Engineer: What is the target, and where does the binder sit?

Analyst: It is a propanediol utilization protein, possibly just one domain. The site spans charged helices, a neighboring strand and nearby loops. All structures and binding changes here are computed, not measured.

Engineer: The target sequence is: MKKSIGALEFRSISKGIEVSNEVVKKAFVEVSYLKSICPGKFFLIVNGDAGEVKEAIEFGEKLGEKYLVGSFIINSIHHDIINALKGKYSQKNIEDKAIGIMETGKVSSGILALDKTLKSSEVNLVKLQLAFGIGGKLVYIVSGDLSSVENGMREGQSILQEKDIINVSIIPFVHSEIAKNLIK

The starting design, a 64-residue minibinder, is: ERLSDFSDEERAEVYRILAREASDDVVRPRASRLSDEQFELRSRFRRAYRAEFGISPLDAYRAQ

Predicted structure:
């Protein structure tokens, strides 16, 4: 059974926590991400079956009212993304590998691009970060052979509108000092 | 509440909703346009369906 994710962003930490509690009681979902992302904002991301995630997110939209900033659902998502949202990565070492770095202006766009990158090439997800700012931002970093990274980044880029891309970088050989400070 | 407790009219309404919802890999829930009554009906049906079959009706519908 393929997993979906759904997200709710709130402009109030206390309201976000309150609504998140009600959301996870409403449907059979697991929390992937539950954190404040900047002063006064809060993100919930849940994973589960498509019907459960849809119920959870729509219920949270109703409860969030004026505190709701945004929401999205992505069905059939790569499992490594769910793990990364929980802070879990299978890759431990990127020394002497190429890395690709995608930065997007929307969290939903970035996750969609990452899903395409992971499904299109033999790369490892080494970092997924919800960046902070107006509208939310996302950074992902994948590692692997240079050709695989180039292909994966191209495929991820192909589904994005230019306005959603802040920047894309490929580093053919990541320096060890950088590598050890990126992977925490 | 069991699936047998839903009327033919209620079942028909749920399946019209599911047919609309069984689209793309990216869904924005705000665009669903469900009334409170429709939301509660879908919610009740989902719980009864999951109790009987172990999956949500949307997931079963998408798999067909």

The first step changes binder Glu21 to Asp and Arg30 to Met. Glu21 lies against target Lys54, near Glu58, while Arg30 makes a backbone hydrogen bond to target Glu61. What happens?

Analyst: Predicted affinity increases, making this the current lead. Asp21 adds a salt bridge to Lys54, while Met30 has no lasting contact. The shorter acid may place its charge better, though the mutations aren't separated.

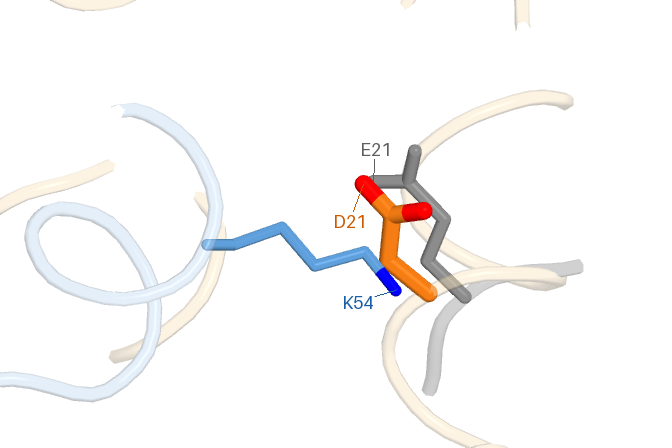
Glu21 to Asp beside target Lys54, with the old side chain gray, the new one orange and target residues blue. Throughout, dashed lines are the polar contacts of just the one model drawn; some don't hold up in repeat predictions, and the text doesn't count them.

Engineer: What about Ser56 to Tyr? This binder loop residue touches target Gly51 and hydrogen bonds to Glu52.

Analyst: It is predicted to weaken binding sharply. No reliable bound arrangement emerges, perhaps because the ring cannot fit so close to the target's backbone.

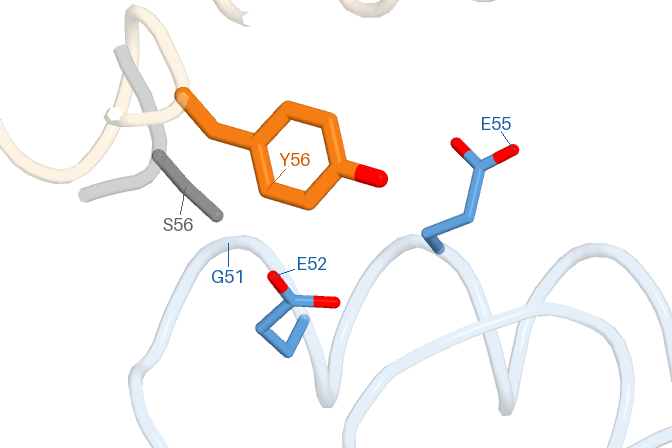
Ser56 to Tyr, with target Gly51, Glu52 and Glu55.

Engineer: Next are Asp21 to Glu and Asp36 to Glu. These binder acids pair with target Lys54 and Lys62, respectively.

Analyst: Predicted affinity decreases. Glu36 keeps its salt bridge but Glu21 does not, suggesting that length matters at 21 as well as charge.

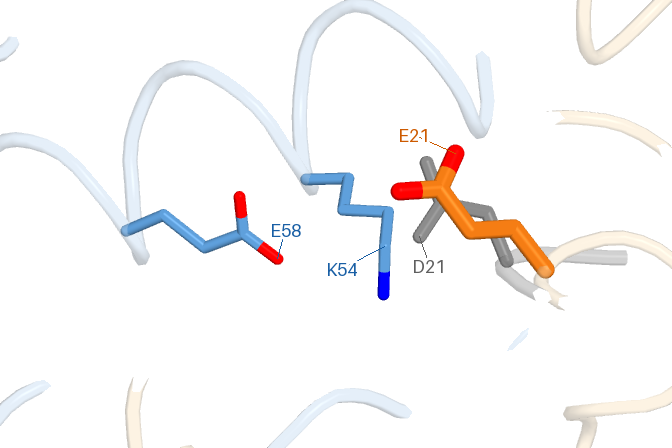
Asp21 to Glu, with target Lys54 and Glu58.

Engineer: And Pro29 to Leu with Arg50 to Asn? The proline has no consistent contact now, while the arginine rests on target Phe28 and pairs with Glu52.

Analyst: Predicted binding weakens greatly, and the binder's placement becomes uncertain. Removing proline could loosen the loop, or asparagine could cover Phe28 poorly.

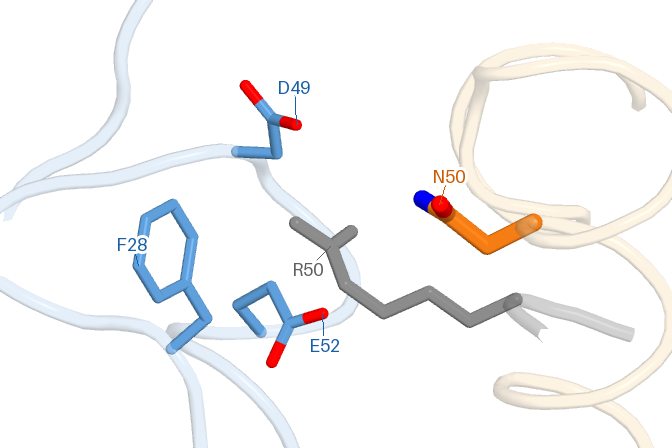
Arg50 to Asn, with target Phe28, Asp49 and Glu52.

Engineer: Suppose we change Arg50 to Leu and Ser56 to Asn. Both touch target Glu52, with Arg50 also on Phe28 and Ser56 on Gly51.

Analyst: The pair is predicted to strengthen binding and joins the current lead. Leu50 gives up the salt bridge but stays on Phe28, a natural hydrophobic partner. Asn56 keeps the hydrogen bond to Glu52 and adds one to Gly51's backbone. Either could account for the gain.

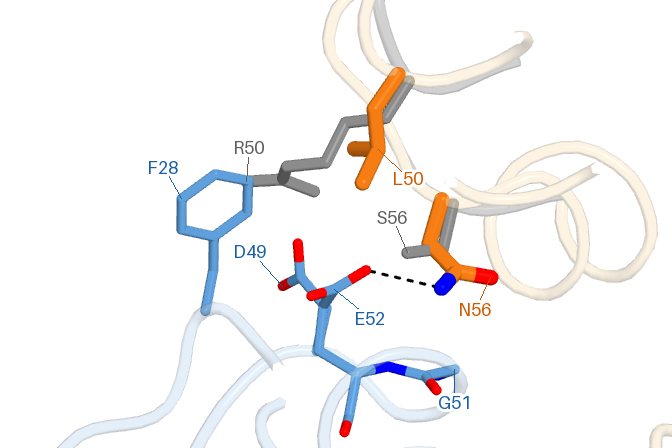
Ser56 to Asn and Arg50 to Leu, with target Phe28, Asp49, Gly51 and Glu52.

Engineer: How about Asp24 to Ser and Asp25 to Asn in the binder's loop? Asp24 makes a backbone hydrogen bond to target Asn75, which Asp25 only grazes.

Analyst: Predicted affinity is essentially unchanged, so neither is kept. Ser24 preserves the bond, and Asn25 brushes target Ile73, Ile74 and Asn75. Backbone bonding probably depends little on these side chains.

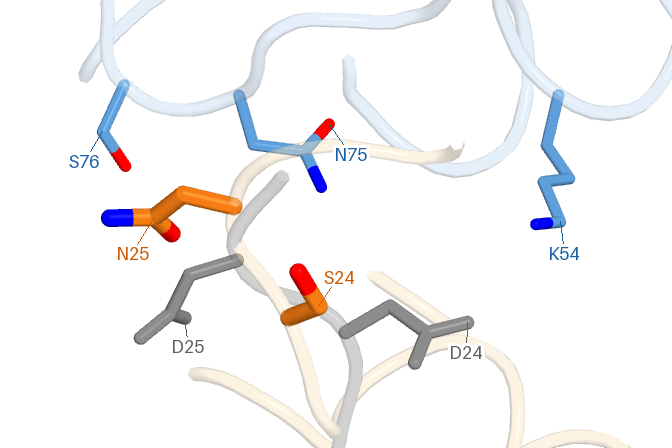
Asp24 to Ser and Asp25 to Asn, with target Lys54, Asn75 and Ser76.

Engineer: What if Met30 goes back to Arg? The methionine hardly reaches target Glu61.

Analyst: Predicted affinity rises, so the current lead takes Arg30. It forms no steady contact to explain this, though general attraction to nearby target glutamates is possible. The result hints that Asp21 drove the first step's gain.

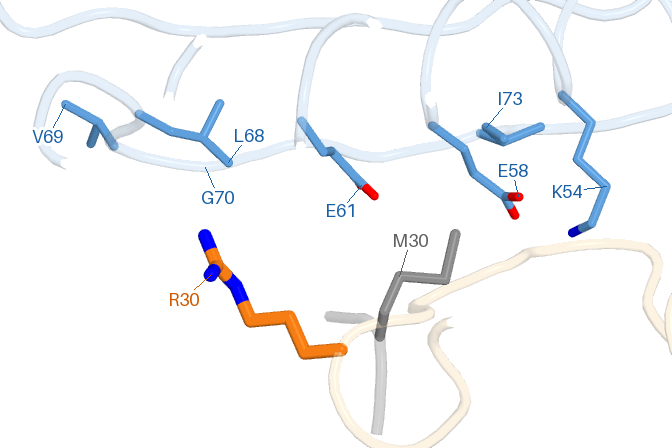
Met30 to Arg, with target residues including Lys54, Glu58 and Glu61.

Engineer: Now take Asp25 to Glu and Asn56 to Ala. In the current lead, Asp25 bonds backbone to backbone with target Asn75, and Asn56 hydrogen bonds to target Gly51 and Glu52.

Analyst: Together they are predicted to weaken binding greatly. Glu25 merely skims target Ile73 and Ala56 skims Gly51, while binder Val27 loses its backbone bond to Ile73. Alanine has no polar side chain to replace asparagine's bonds, but losses at both sites may contribute.

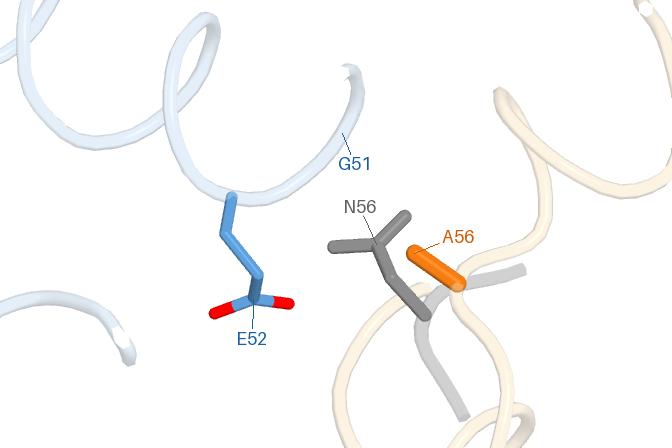
Asn56 to Ala, with target Gly51 and Glu52.

Engineer: What does Leu50 to Val do? The leucine sits against target Phe28.

Analyst: Predicted affinity falls steeply. Valine still touches Phe28, but binder Val26 leaves target Leu112 and binder Leu58 leaves target Ala50. The shorter, beta-branched side chain may alter how the binder sits, so hydrophobicity alone seems insufficient.

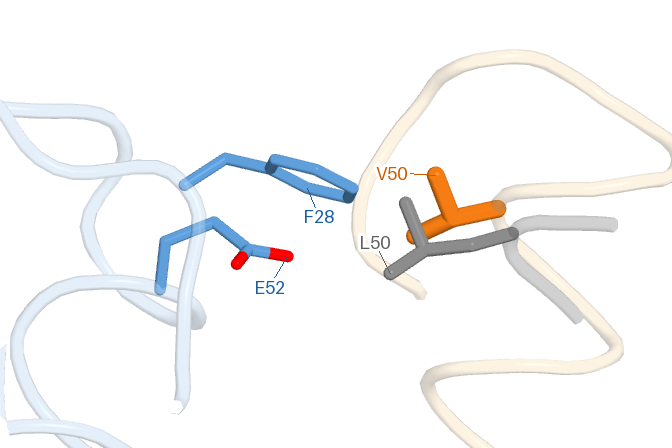
Leu50 to Val, with target Phe28 and Glu52.

Engineer: And Leu58 to Glu? From the binder's third helix, it covers target Ala50 and Gly51.

Analyst: That is predicted to weaken binding severely, leaving no dependable model of the complex. Burying a carboxylate against small nonpolar residues is probably costly.

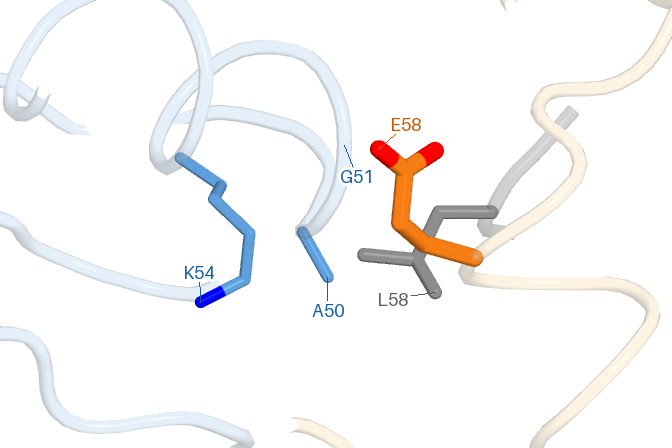
Leu58 to Glu, with target Ala50, Gly51 and Lys54.

Engineer: Consider Ser32 to Asn with Asp36 to Trp. The serine has no regular partner, and the aspartate forms a salt bridge with target Lys62.

Analyst: Predicted affinity increases, and both enter the current lead. Trp36 lies against target Phe59 and Lys62, while Asn32 has no stable contact. Elsewhere, binder Val26 gains target Ile74 and binder Arg28 gains target Glu58, though two backbone bonds to the target disappear. A broad ring covering Phe59 and the lysine's carbon chain plausibly outweighs the salt bridge, but the tryptophan isn't tested alone.

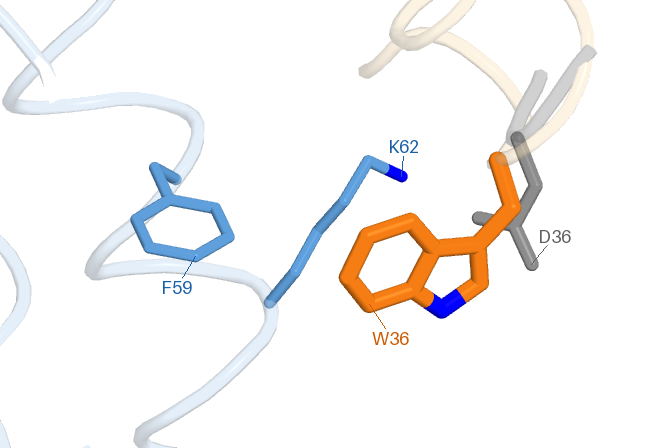
Asp36 to Trp, with target Phe59 and Lys62.

Engineer: Then Asp21 to Tyr and Arg28 to Met? Asp21 pairs with target Lys54. Arg28 pairs with target Glu58 and Glu61 and touches Phe72 and Ile73.

Analyst: These are predicted to weaken binding. Tyr21 still touches Lys54, and Met28 retains only Phe72. Several backbone bonds return along the binder's loop, but apparently cannot offset the missing salt bridges.

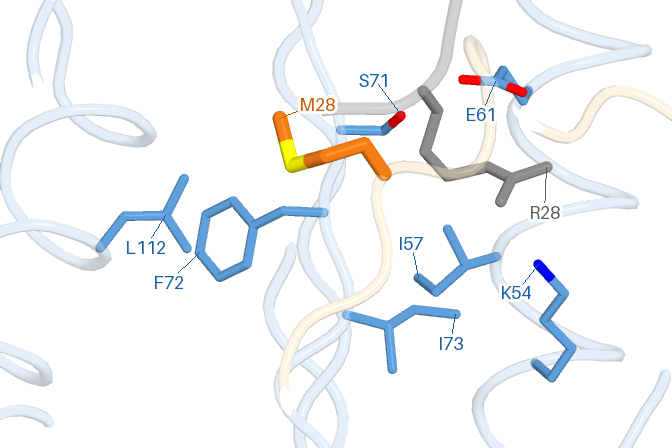
Arg28 to Met, with target residues including Glu61, Phe72 and Ile73.

Engineer: What about Arg62 to Leu? This binder residue rests on target Ala50.

Analyst: Predicted affinity holds about level, and the current lead stays. Leu62 only brushes Ala50, suggesting that this contact contributes little.

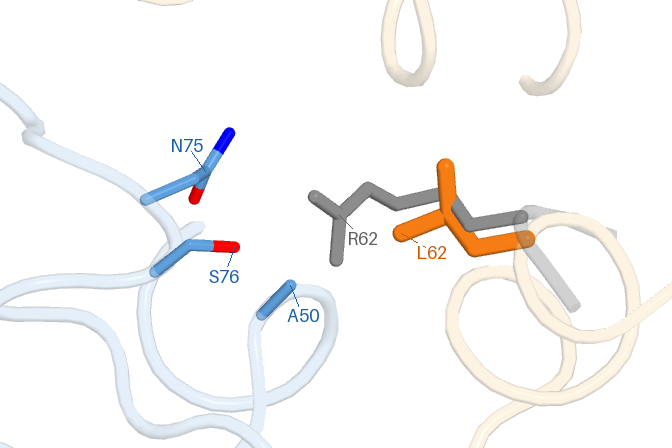
Arg62 to Leu, with target Ala50, Asn75 and Ser76.

Engineer: Suppose Arg62 to Leu comes with Arg47 to Leu. Arg62 touches target Ala50, and Arg47 sits near the like charge of target Lys26.

Analyst: Predicted binding again changes little, so neither is adopted. Leu62 grazes Ala50 and Leu47 has no persistent contact. Any repulsion from Lys26 seems minor.

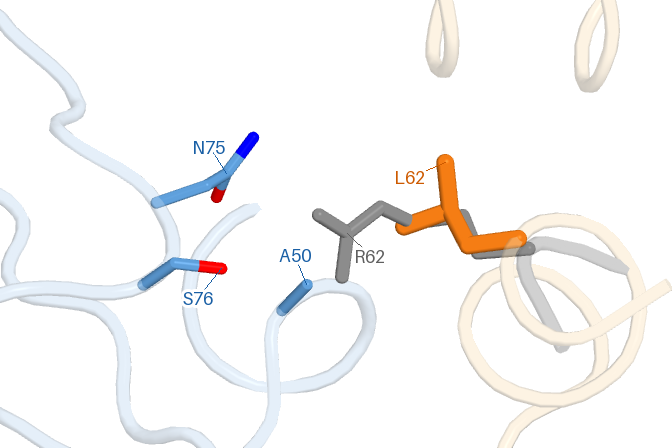
Arg62 to Leu, with target Ala50, Asn75 and Ser76.

Engineer: Next come Arg28 to Phe and Arg46 to Ala. Arg28 bridges target Glu58 and Glu61 beside Phe72. Arg46 pairs with target Glu52 and touches Ala27 and Glu55.

Analyst: Predicted affinity drops. Phe28 on the binder keeps only target Phe72, and Ala46 loses its contacts. Binder Arg47 picks up Glu52, yet removing two positive charges from this acidic surface is probably too costly.

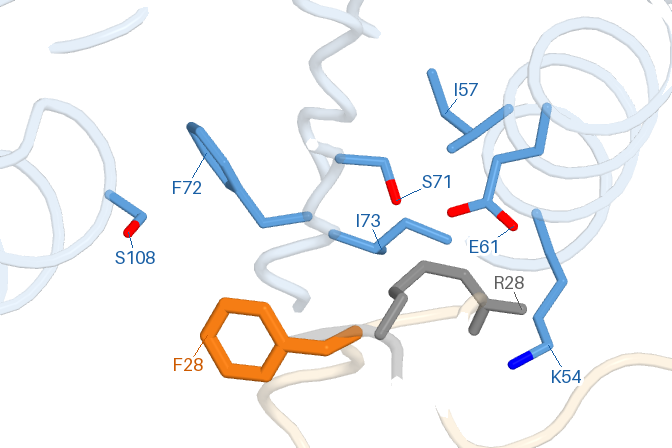
Arg28 to Phe, with target residues including Glu61, Phe72 and Ile73.

Engineer: How do Asp21 to Gly and Trp36 to Asp fare? Asp21 pairs with target Lys54, and Trp36 covers target Phe59 and Lys62.

Analyst: The combination is predicted to weaken binding. Gly21 scarcely meets Lys54, and Asp36 regains the Lys62 salt bridge but leaves Phe59. Either loss could matter, and glycine may also destabilize the first helix.

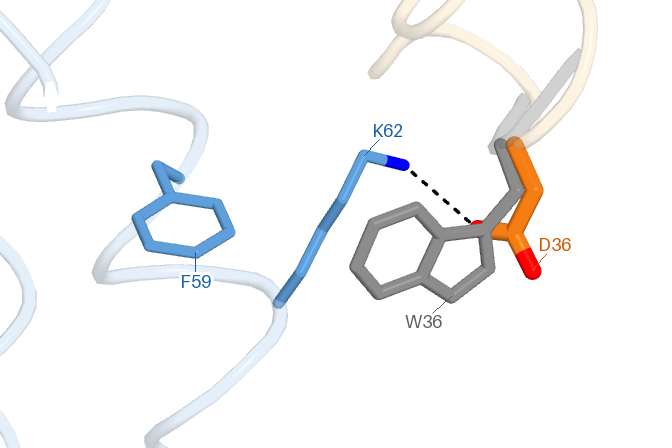
Trp36 to Asp, with target Phe59 and Lys62.

Engineer: And Asp21 to Gln with Ser43 to Arg? Besides Asp21's salt bridge to target Lys54, these touch the target through Ser43's hydrogen bonds to Lys26 and Glu55.

Analyst: Predicted affinity decreases sharply. Gln21 trades its salt bridge for a hydrogen bond to target Glu58. Arg43 pairs with Glu55 and bonds to Lys26's backbone, but brings positive charge beside that lysine. Binder Phe39 and Arg46 each lose a contact, so crowding may add to the cost.

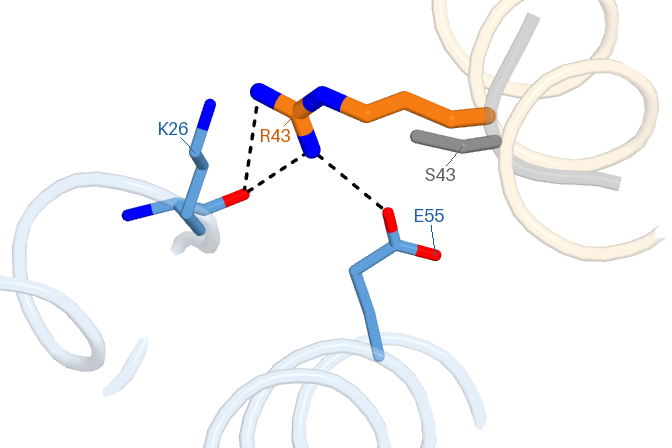
Ser43 to Arg, with target Lys26 and Glu55.

Engineer: What about Arg30 to His and Phe39 to Met? Arg30 has no fixed partner, while Phe39 nestles among target Lys26, Glu55, Glu58, Phe59 and Lys62.

Analyst: They are predicted to weaken binding substantially. His30 also lacks a partner, and Met39 keeps only Phe59 and Lys62. Methionine probably fills less of this space than the ring, though losing Arg30 may hurt too.

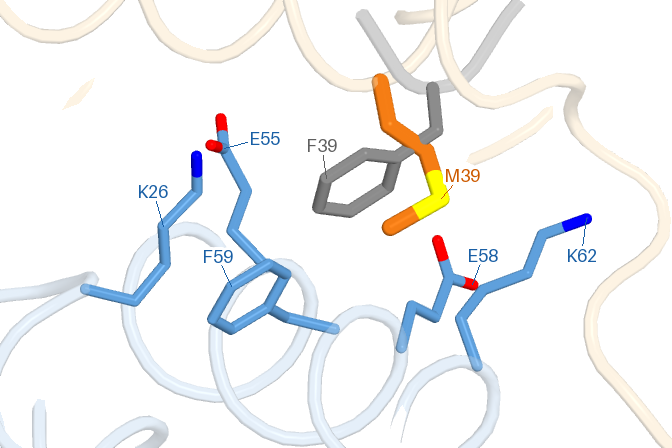
Phe39 to Met, with target Lys26, Glu55, Glu58, Phe59 and Lys62.

Engineer: Which design comes out best overall?

Analyst: The current lead, carrying Glu21 to Asp, Ser32 to Asn, Asp36 to Trp, Arg50 to Leu and Ser56 to Asn. Its interface is confidently modelled, and its predicted binding is far stronger than the starting design's.

Its sequence is: ERLSDFSDEERAEVYRILARDASDDVVRPRANRLSWEQFELRSRFRRAYLAEFGINPLDAYRAQ

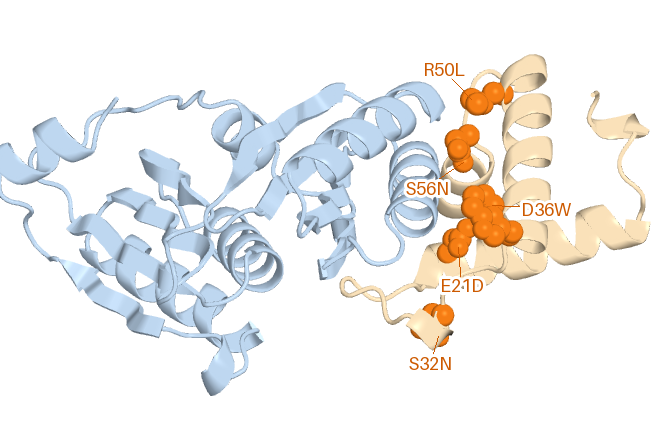
The final complex, with the target pale blue, the binder pale orange and side chains that differ from the start as orange spheres.

Engineer: So what does this target want from a binder?

Analyst: The predictions favor well-fitted hydrophobic side chains: aromatic rings at binder 36 and 39 over target Phe59 and Lys62, leucine at 50 on target Phe28, and leucine at 58 over target Ala50 and Gly51.

Around them, the predictions favor a short acid at binder 21 for target Lys54, and arginines at 28 and 46 for target Glu58, Glu61 and Glu52. Compact hydrogen-bonding residues suit 43, beside target Lys26 and Glu55, and 56, beside target Gly51 and Glu52. Arginine at 30 is preferred to methionine without a clear contact, while 24, 47 and 62 appear tolerant.

The clearest things to avoid, each predicted to be very costly alone, are tyrosine at 56, valine at 50 and glutamate at 58. Paired mutations also argue, less conclusively, against bulk at 43, losing the ring at 39, or giving up the salt bridges at 21 and 28.